# Reading a charged, greasy strand: an antibody against bS6

A flat protein surface that mixes oily side chains with strong charges is an awkward thing to bind. The oily parts want to be covered by something equally oily, while the charges lose their water when covered and need partners in return. This antibody Fv faces that problem on bS6, a protein of the small subunit of the bacterial ribosome. Its site combines a tryptophan and several aliphatic side chains with a glutamate on one side and neighboring arginines on another.

Everything here, structures and outcomes alike, comes from computation; no binding has been measured.

Target, bS6: MIRKYEACILIDPGLDHSELEEEINNILEILKSSGTNVVHHELWGRRTLMYPIKKKNEGYYYLFHFETTPDTLKKINDGLKHREKVLRTLILNIKEFPEFTKNGESESQ

Starting design, heavy chain (HC) then light chain (LC): VH: QVQLVQSGAEVRKPGASVKVSCKASGDSFNSYGLSWVRQAPGQGLEWMGSILPYFNYRAYAQKFQGRVTITADESTSTAYMELSSLRSEDTAIYYCARGGGYGYRLASWGKGTLVTVSS VL: DIQMTQSPSTLSASIGDRVTITCRASEGIFFQLAWYQQKPGKAPKLLIYKTDTLGSGAPSRFSGSGSGTDFTLTISSLQPDDFATYYCQQYFTDPLTFGGGTKLEIK

Here is the predicted structure of the unmutated complex.
């Protein structure tokens, strides 16, 4: 059964713009190679952490919205854990993707 | 879609504390992010702080550091903002607001809680 | 802290006008900028996020543009419902900060 997911991925704040883009592409490859339908992704921002993670006090928060099966999700998590620049991953099953609109048109649904 | 219901107006004296609550309606509480924003009479919007526990995110504006505490209770779908050592300048409407699942763009706002600080 | 400078502070316009409000960040914020509308006695309402993405329920006559440090909110044809105060807000980095507001008034 295909389900909808939101992933929030915390990424090393030391990456410059091109390194961040490269890491996002690596994450996208993990998702796509697992047969996952990636619906949307975006940078949330650079945020101060409540507690240091791997001695970092900040991180880039990056959001992904995708559809896949629950069985595939374990492989995605395992792949993401092997990314050195990925500091934390939270993946949640959600009922609906957020509405994305641009100039009066919805980009989702 | 999410409705945020805030506690009622408060009157306090200088030096006291106030705790305002914000309950998400039904089963639509998004525990990922909630922000508190205040607006003094005739003034602009002022961000006080945000909490996003699942993402290890909590921040307060420097102006309020040491006086504000923002907490959330996921079991009751309720967030709290407590402001201590109140001054007359803290008289304002206090809004809770929630990003659309991401806590960053404030898509859903409570109606506000008036806090009046007077002698 | 990233300061958000909004201009003009007050704008008078007539129904049907094309209105432009600007917002400048003191540092680069990529595209992480939102616009809010607020009417007297009401909570703010999200109009635009990520610079140019229309918020749920926002009319299509609102649009946003910009990148980096310079951002614009445009109302293509002003309607009576649009007389309000508008705020920009960066959400790229802590602390999250608002512009000072632009009060849009009937001429």
């Amino acid at each position: 059964m295909i389900r909808k997911y939101e992933a929030c991925i915390l990424i090393d704040p030391g990456l410059d713009h091109s390194e961040l883009e490269e890491e996002i592409n690596n994450i996208l490859e993990i998702l796509k190679s697992s047969g996952t339908n990636v619906v949307h992704h975006e940078l949330w921002g650079r945020r101060t952490l409540m507690y240091p993670i791997k001695k970092k006090n900040e991180g880039y928060y990056y959001l992904f919205h995708f559809e896949t099966t629950p069985d595939t999700l374990k492989k995605i998590n395992d792949g993401l854990k092997h990314r050195e620049k990925v500091l934390r991953t939270l993946i949640l099953n959600i009922k609906e993707f957020p509405e994305f609109t641009k100039n009066g048109e919805s980009e989702s649904q | 879609q999410v409705q945020l219901v805030q506690s009622g107006a408060e009157v306090r004296k200088p030096g006291a504390s106030v705790k305002v609550s914000c309950k998400a309606s039904g089963d639509s509480f998004n525990s990922y992010g909630l922000s508190w924003v205040r607006q003094a009479p005739g003034q602009g919007l002022e961000w006080m702080g945000s909490i996003l526990p699942y993402f290890n995110y909590r921040a307060y504006a420097q102006k309020f550091q040491g006086r504000v505490t923002i907490t959330a209770d996921e079991s009751t779908s309720t967030a709290y903002m407590e402001l201590s050592s109140l001054r007359s300048e803290d008289t304002a409407i206090y809004y809770c607001a929630r990003g659309g699942g991401y806590g960053y763009r404030l898509a859903s706002w409570g109606k506000g809680t008036l806090v009046t600080v007077s002698s | 802290d990233i300061q958000m400078t909004q201009s003009p502070s007050t704008l008078s316009a007539s129904i049907g006008d094309r209105v432009t409000i600007t917002c400048r960040a003191s540092e680069g914020i990529f595209f992480q900028l939102a616009w809010y509308q607020q009417k007297p006695g009401k909570a703010p309402k999200l109009l635009i996020y990520k610079t140019d993405t229309l918020g749920s329920g926002a009319p299509s006559r609102f649009s946003g543009s910009g990148s980096g440090t310079d951002f614009t909110l445009t109302i293509s044809s002003l309607q009576p419902d649009d007389f309000a105060t508008y705020y920009c807000q960066q959400y790229f980095t802590d602390p999250l900060t608002f512009g000072g507001g632009t009060k849009l008034e009937i001429k």

Residues are numbered sequentially along each chain. In the starting model, the heavy chain covers target W44 and reaches target E6, while CDR-L3 of the light chain runs beside target R46 and R47. Each trial below is compared with the working design, meaning the best one so far.

## CDR-L3 beside the arginines

Trial 1 makes one edit, LC D94->N. Predicted affinity is lower, so D94 stays. This residue sits in CDR-L3, where the aspartate lightly touches target R46, R47 and T48. The asparagine's contacts can't be modelled with confidence. A likely reason is charge: asparagine is similar in size but has no negative charge to offer the arginines.

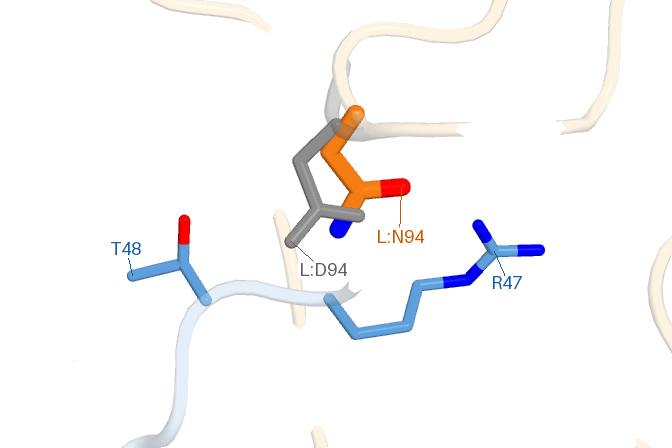
LC D94->N, with the old side chain in gray, the new one in orange and target R47 and T48 in blue. Throughout, dashed lines are the polar contacts of just the one model drawn; the description keeps to bonds found in a majority of the models.

Trial 2 pairs LC L54->H with LC D94->Y. The pair is computed to be unfavorable, and neither edit is kept. L54, in CDR-L2, has no lasting contact with the target beforehand, and neither new side chain is placed confidently. Tyrosine at 94 also removes the negative charge, which may contribute, but the trial can't separate the two edits.

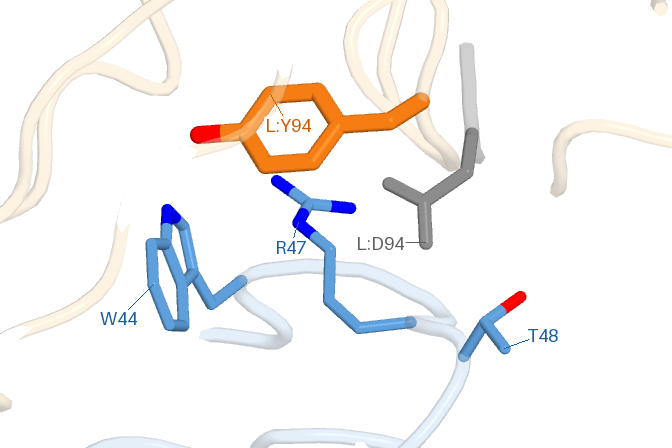
LC D94->Y near target W44, R47 and T48.

Trial 3 turns to the neighboring aromatic with LC F92->M. Predicted binding is unchanged, and the working design keeps F92. The phenylalanine lies against target L43, G45 and R46, and its backbone hydrogen-bonds to R46 and R47. Methionine keeps both backbone bonds and covers L43 and Y60 instead, though the modelled pose shifts and LC T93 loses its hydrogen bond to the backbone of R46. Perhaps one oily side chain simply stands in for another here.

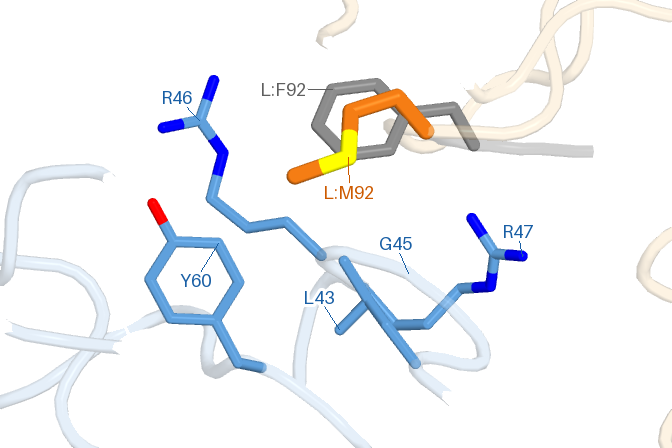
LC F92->M among target L43, G45, R46, R47 and Y60.

## CDR-H3 and CDR-H2 around E6

Trial 4 combines HC Y102->R with LC T53->S. Predicted affinity is higher, and both edits enter the working design. In CDR-H3, Y102 hydrogen-bonds to target E6 and lies against L63, H65 and P98. Arginine gives up the last two neighbors but forms a salt bridge with E6, and the backbone bond to W44 survives. In CDR-L2, residue 53 moves from touching target T101 to touching K102. Pairing opposite charges at E6 is a plausible source of the gain, though this trial alone can't assign it.

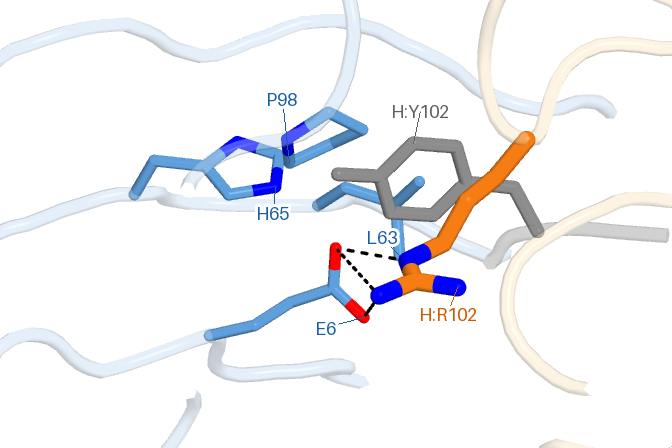
HC Y102->R beside target E6, L63, H65 and P98.

Trial 5 removes a single hydroxyl with HC Y57->F. The prediction stays level, and Y57 is retained. This CDR-H2 side chain rests on target W44 and R47, and phenylalanine does the same while also reaching T48. The aromatic ring appears to matter more than the hydroxyl.

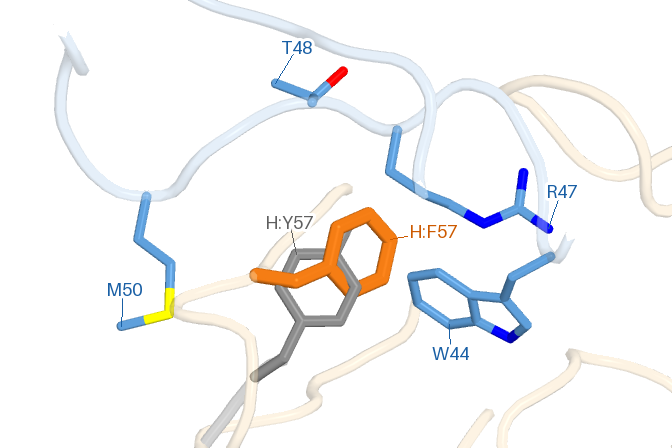
HC Y57->F over target W44, R47, T48 and M50.

Trial 6 does the reverse two positions earlier, adding a hydroxyl with HC F55->Y. This edit is computed to be favorable and joins the working design. F55 sits in CDR-H2 against target C8 and L63. Tyrosine still covers C8, trades L63 for L90, and gains a hydrogen bond to E6. The pose also shifts: HC Y32 now bonds to the backbone of target E99, and HC R105 forms a salt bridge with target E42. An aromatic ring with a polar end seems to suit a spot where oily residues adjoin a glutamate, although the other changes may share the credit.

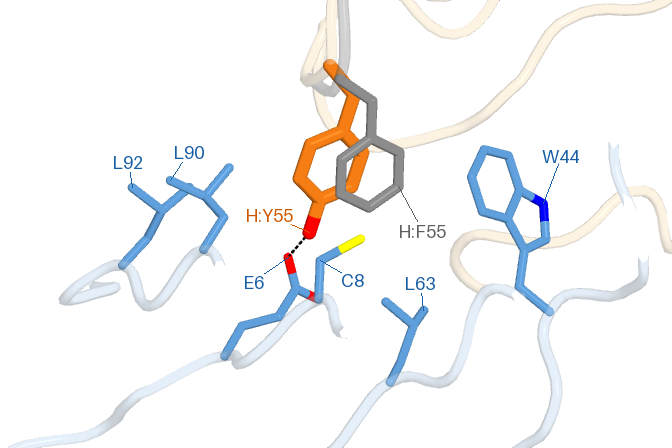
HC F55->Y near target E6, C8, W44, L63, L90 and L92.

## CDR-L2 and the turn of CDR-L3

Trial 7 puts threonine back in CDR-L2 with LC S53->T. Predicted binding doesn't move, and S53 remains. Neither side chain holds a lasting contact in these models, and the salt bridge from HC R105 to target E42 disappears without a visible penalty. The result hints that the gain in trial 4 came mainly from R102, though the surrounding design has changed since then.

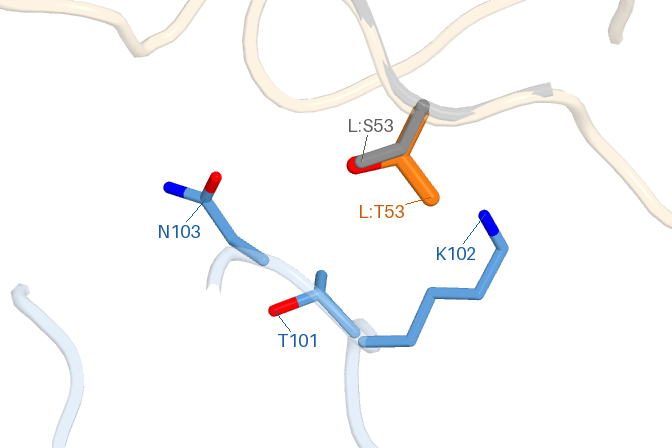
LC S53->T near target T101, K102 and N103.

Trial 8 shortens a CDR-L3 side chain with LC T93->A. Predicted binding is improved, and A93 is carried forward. T93 uses its side chain to hydrogen-bond to the backbone of target R46. Alanine can't do that, but it lies against R46, and next door the backbone of LC D94 now pairs with the backbone of R46. A smaller side chain may let the loop sit closer, which would make up for the lost bond.

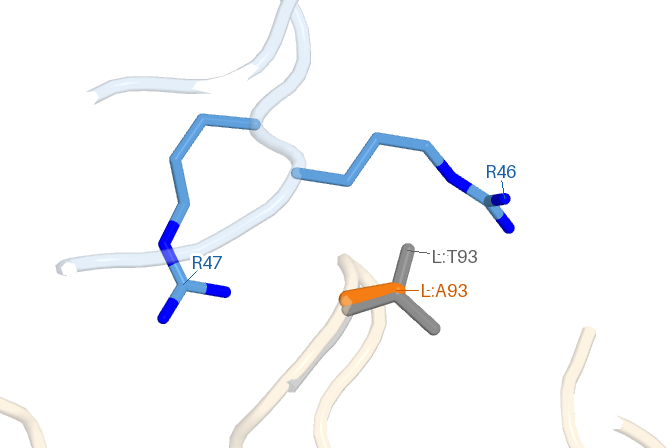
LC T93->A beside target R46 and R47.

Trial 9 tests LC D94->Y by itself. Predicted affinity is much lower, and D94 stays. In the working design this aspartate now does a great deal: it forms a salt bridge with target R47, its side chain bonds to the backbone of T48, and its backbone pairs with R46. Tyrosine keeps only contact with R47. Losing the negative charge fits the size of the drop, and this time no second edit clouds the picture.

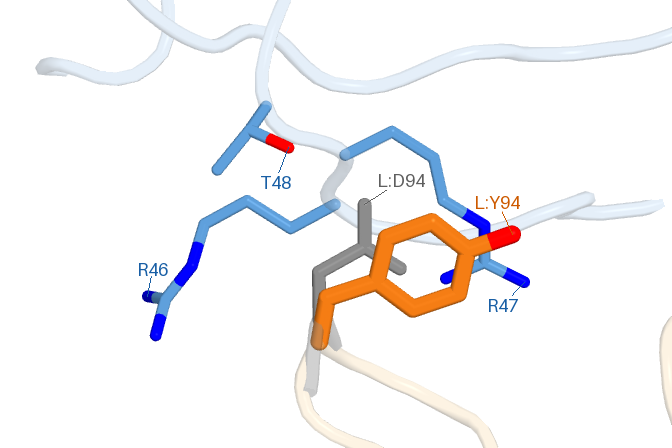
LC D94->Y at target R46, R47 and T48.

## The heavy-chain loops over W44 and L92

Trial 10 replaces two tyrosines, HC Y54->L in CDR-H2 and HC Y104->M in CDR-H3. Together they are computed to be favorable, and both are adopted. Each new side chain keeps its predecessor's neighbors: L54 covers target L92, and M104 covers W44 and R47. Around them, HC Y55 settles against E6, W44 and L63 while leaving L90, and HC Y57 loses its side-chain bond to the backbone of T48 and its contact with M50. Flexible, oily side chains may fit this surface well, but the contacts don't show which edit helps.

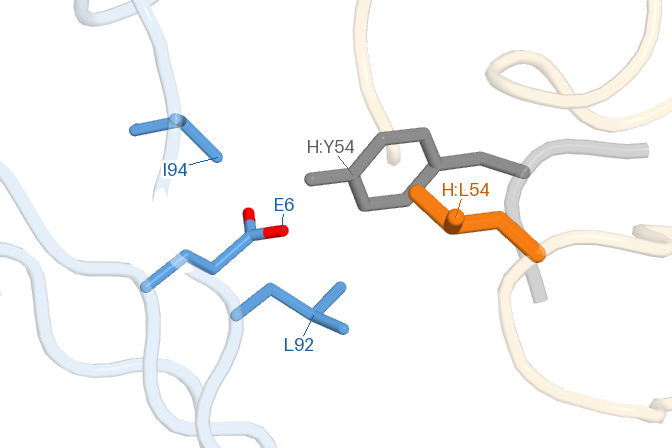
HC Y54->L near target E6, L92 and I94.

## Around the rim, from CDR-L2 to CDR-H2

Trial 11 makes the edit LC S56->N. It leaves the prediction where it was, so S56 stays. This CDR-L2 residue has no lasting contact with the target before or after, which suits the flat result.

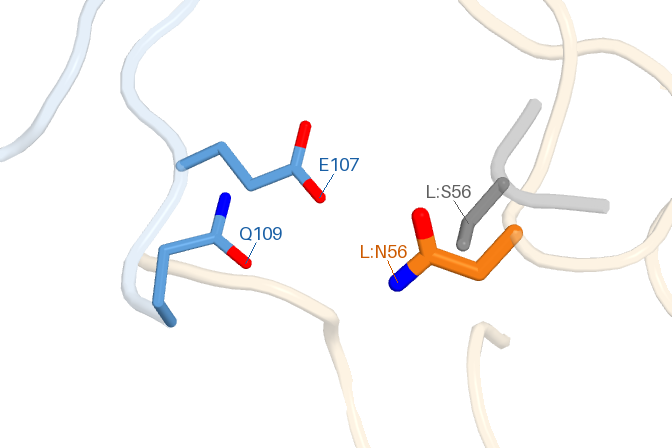
LC S56->N, with target E107 and Q109 nearby.

Trial 12 joins HC R58->T in CDR-H2 to LC F92->Y in CDR-L3. Predicted binding is about the same, and neither edit is taken up. Threonine touches target M50 just as arginine does. Tyrosine at 92 keeps its neighbors L43, R46 and Y60 and its backbone pairing with R46, but not the backbone bond to R47. With the main contacts preserved, a level result is reasonable.

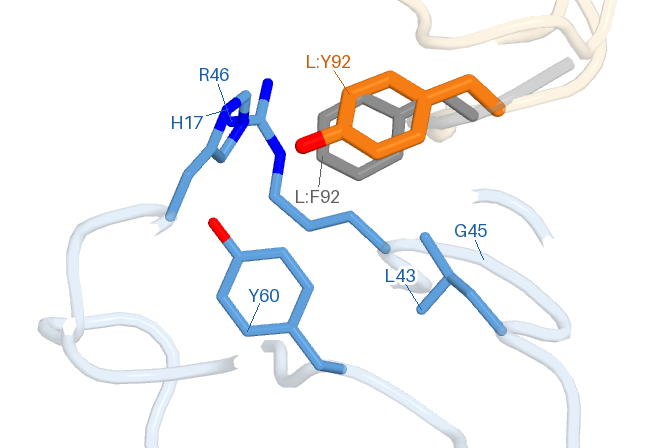
LC F92->Y among target H17, L43, G45, R46 and Y60.

Trial 13 enlarges a CDR-L2 glycine with LC G55->Q. No change is predicted, and G55 remains. Even the longer glutamine finds no lasting contact with the target.

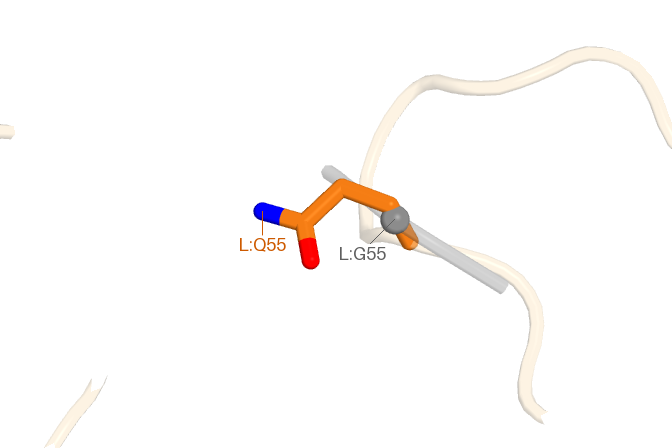
LC G55->Q, with no target residue close enough to draw.

## CDR-H3 between E6 and W44

Trial 14 pairs HC R102->G with LC F92->Y. Predicted binding is greatly reduced, and both edits are dropped. Glycine has no side chain to pair with target E6, and the model also loses the backbone bond to W44, leaving only slight contact with W44 and L63. Y92 meanwhile gains a hydrogen bond to target H17. The pose shifts, and HC Y55 moves off E6 and L63. Since F92->Y was level alongside a different partner in trial 12, suspicion falls on the missing arginine, without proof.

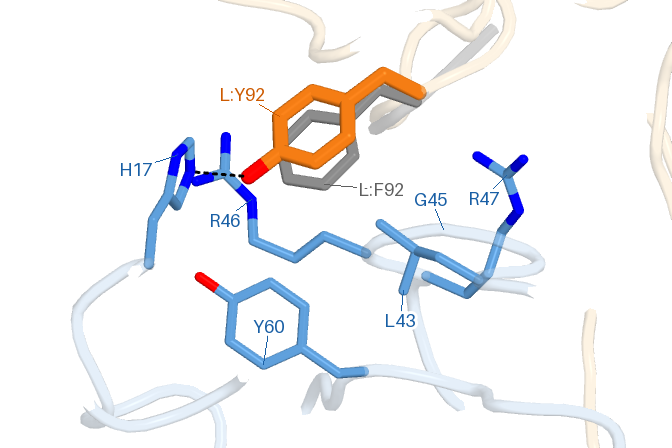
LC F92->Y near target H17, L43, G45, R46, R47 and Y60.

Trial 15 tries HC S108->T in CDR-H3 with LC S53->Y in CDR-L2. The outcome is level, and the working design keeps both serines. Position 108 has no lasting contact either way. Y53 lies against target K102 and bonds to its backbone, where S53 only grazed K102 and N103. The contacts don't explain why this brings no predicted gain.

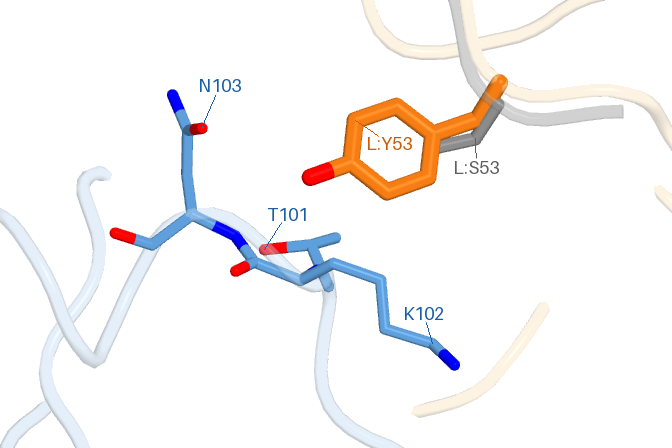
LC S53->Y beside target T101, K102 and N103.

Trial 16 adds bulk to CDR-H3 with HC G103->L and HC S108->L. Predicted affinity holds steady, and neither leucine is kept. L103 covers target E42 and W44, where glycine made only slight contact with W44, but HC M104 loses R47. L108 reaches nothing. The new contact and the lost one may roughly cancel.

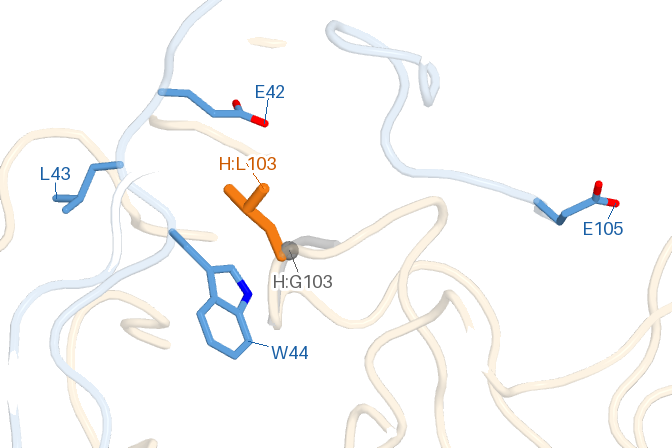
HC G103->L near target E42, L43, W44 and E105.

## CDR-L1, then CDR-L3 again

Trial 17 swaps an aromatic for a polar residue in CDR-L1, LC F31->N. Predicted binding is unchanged, and F31 stays. Neither side chain has lasting contact with the target, so there is little for the edit to disturb.

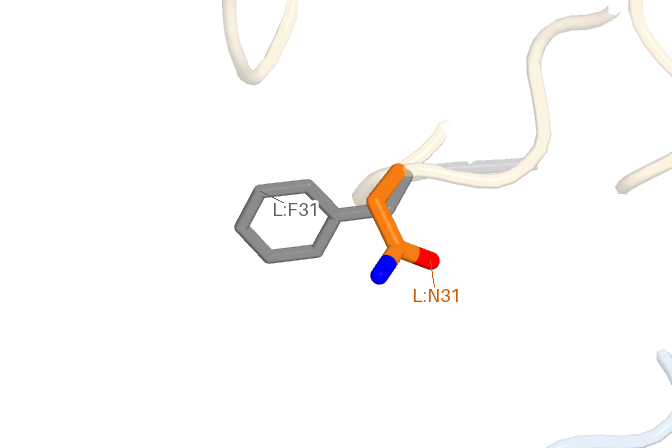
LC F31->N, with no target residue close enough to draw.

Trial 18 makes two edits in CDR-L3, LC D94->N and LC L96->R. The pair is computed to be strongly unfavorable, and neither is kept. N94 loses the salt bridge with target R47 and the bonds to R46 and T48, leaving slight contact with the two arginines. R96 places a positive charge close to R47, where L96 had only grazed it. The pose shifts as well. Both edits worsen the charge balance around R47, but their shares can't be separated.

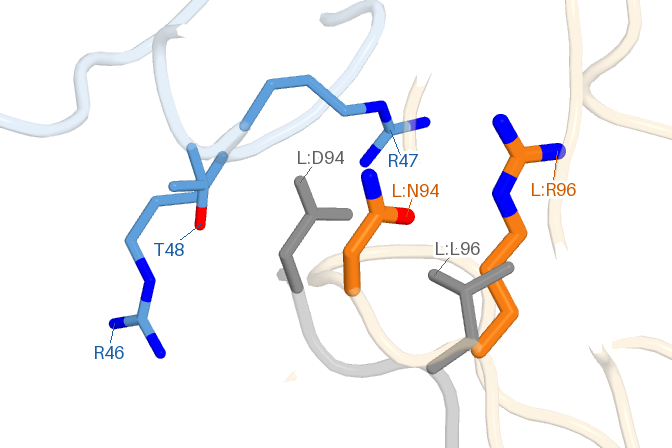
LC D94->N and LC L96->R at target R46, R47 and T48.

The overall best is therefore the working design from trial 10. It carries HC Y102->R, F55->Y, Y54->L and Y104->M, with LC T53->S and T93->A, and its predicted affinity is far higher than that of the start.

Final design: VH: QVQLVQSGAEVRKPGASVKVSCKASGDSFNSYGLSWVRQAPGQGLEWMGSILPLYNYRAYAQKFQGRVTITADESTSTAYMELSSLRSEDTAIYYCARGGGRGMRLASWGKGTLVTVSS VL: DIQMTQSPSTLSASIGDRVTITCRASEGIFFQLAWYQQKPGKAPKLLIYKTDSLGSGAPSRFSGSGSGTDFTLTISSLQPDDFATYYCQQYFADPLTFGGGTKLEIK

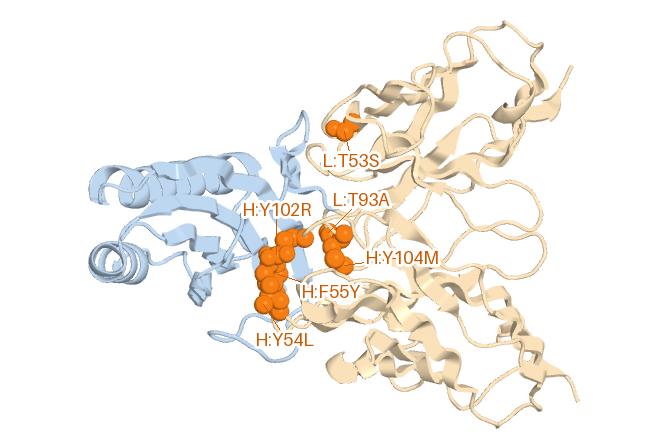
The whole final complex, target in pale blue and binder in pale orange, with the side chains that differ from the start as orange spheres.

## What this target wants from a binder

The predictions favor a binder that answers each charge with its opposite and covers the oily surface between them. Beside target E6, HC 102 favors arginine over tyrosine, and glycine there accompanies a large loss, though each of those edits came with another. HC 55 favors tyrosine, an aromatic that can also hydrogen-bond to E6. At HC 57, over W44 and R47, tyrosine and phenylalanine do equally well.

The clearest demand comes from R47. LC 94 should stay aspartate: asparagine and tyrosine each lower predicted affinity when tried alone, and every combination containing either does too. An added positive charge nearby, as at LC 96, is best avoided, though it was never tested by itself. Next door, LC 93 favors small alanine over threonine. LC 92 accepts phenylalanine or methionine, and probably tyrosine, while its backbone pairs with R46 in every model.

Leucine at HC 54 and methionine at HC 104 are favored as a pair, over L92 and W44. Elsewhere, new contact isn't enough: tyrosine at LC 53 and leucine at HC 103 both touch the target more, yet the trials containing them predict no gain. LC 31, 55 and 56 have no lasting contact with the target, and the edits tried there leave the prediction level, so they offer little to build on.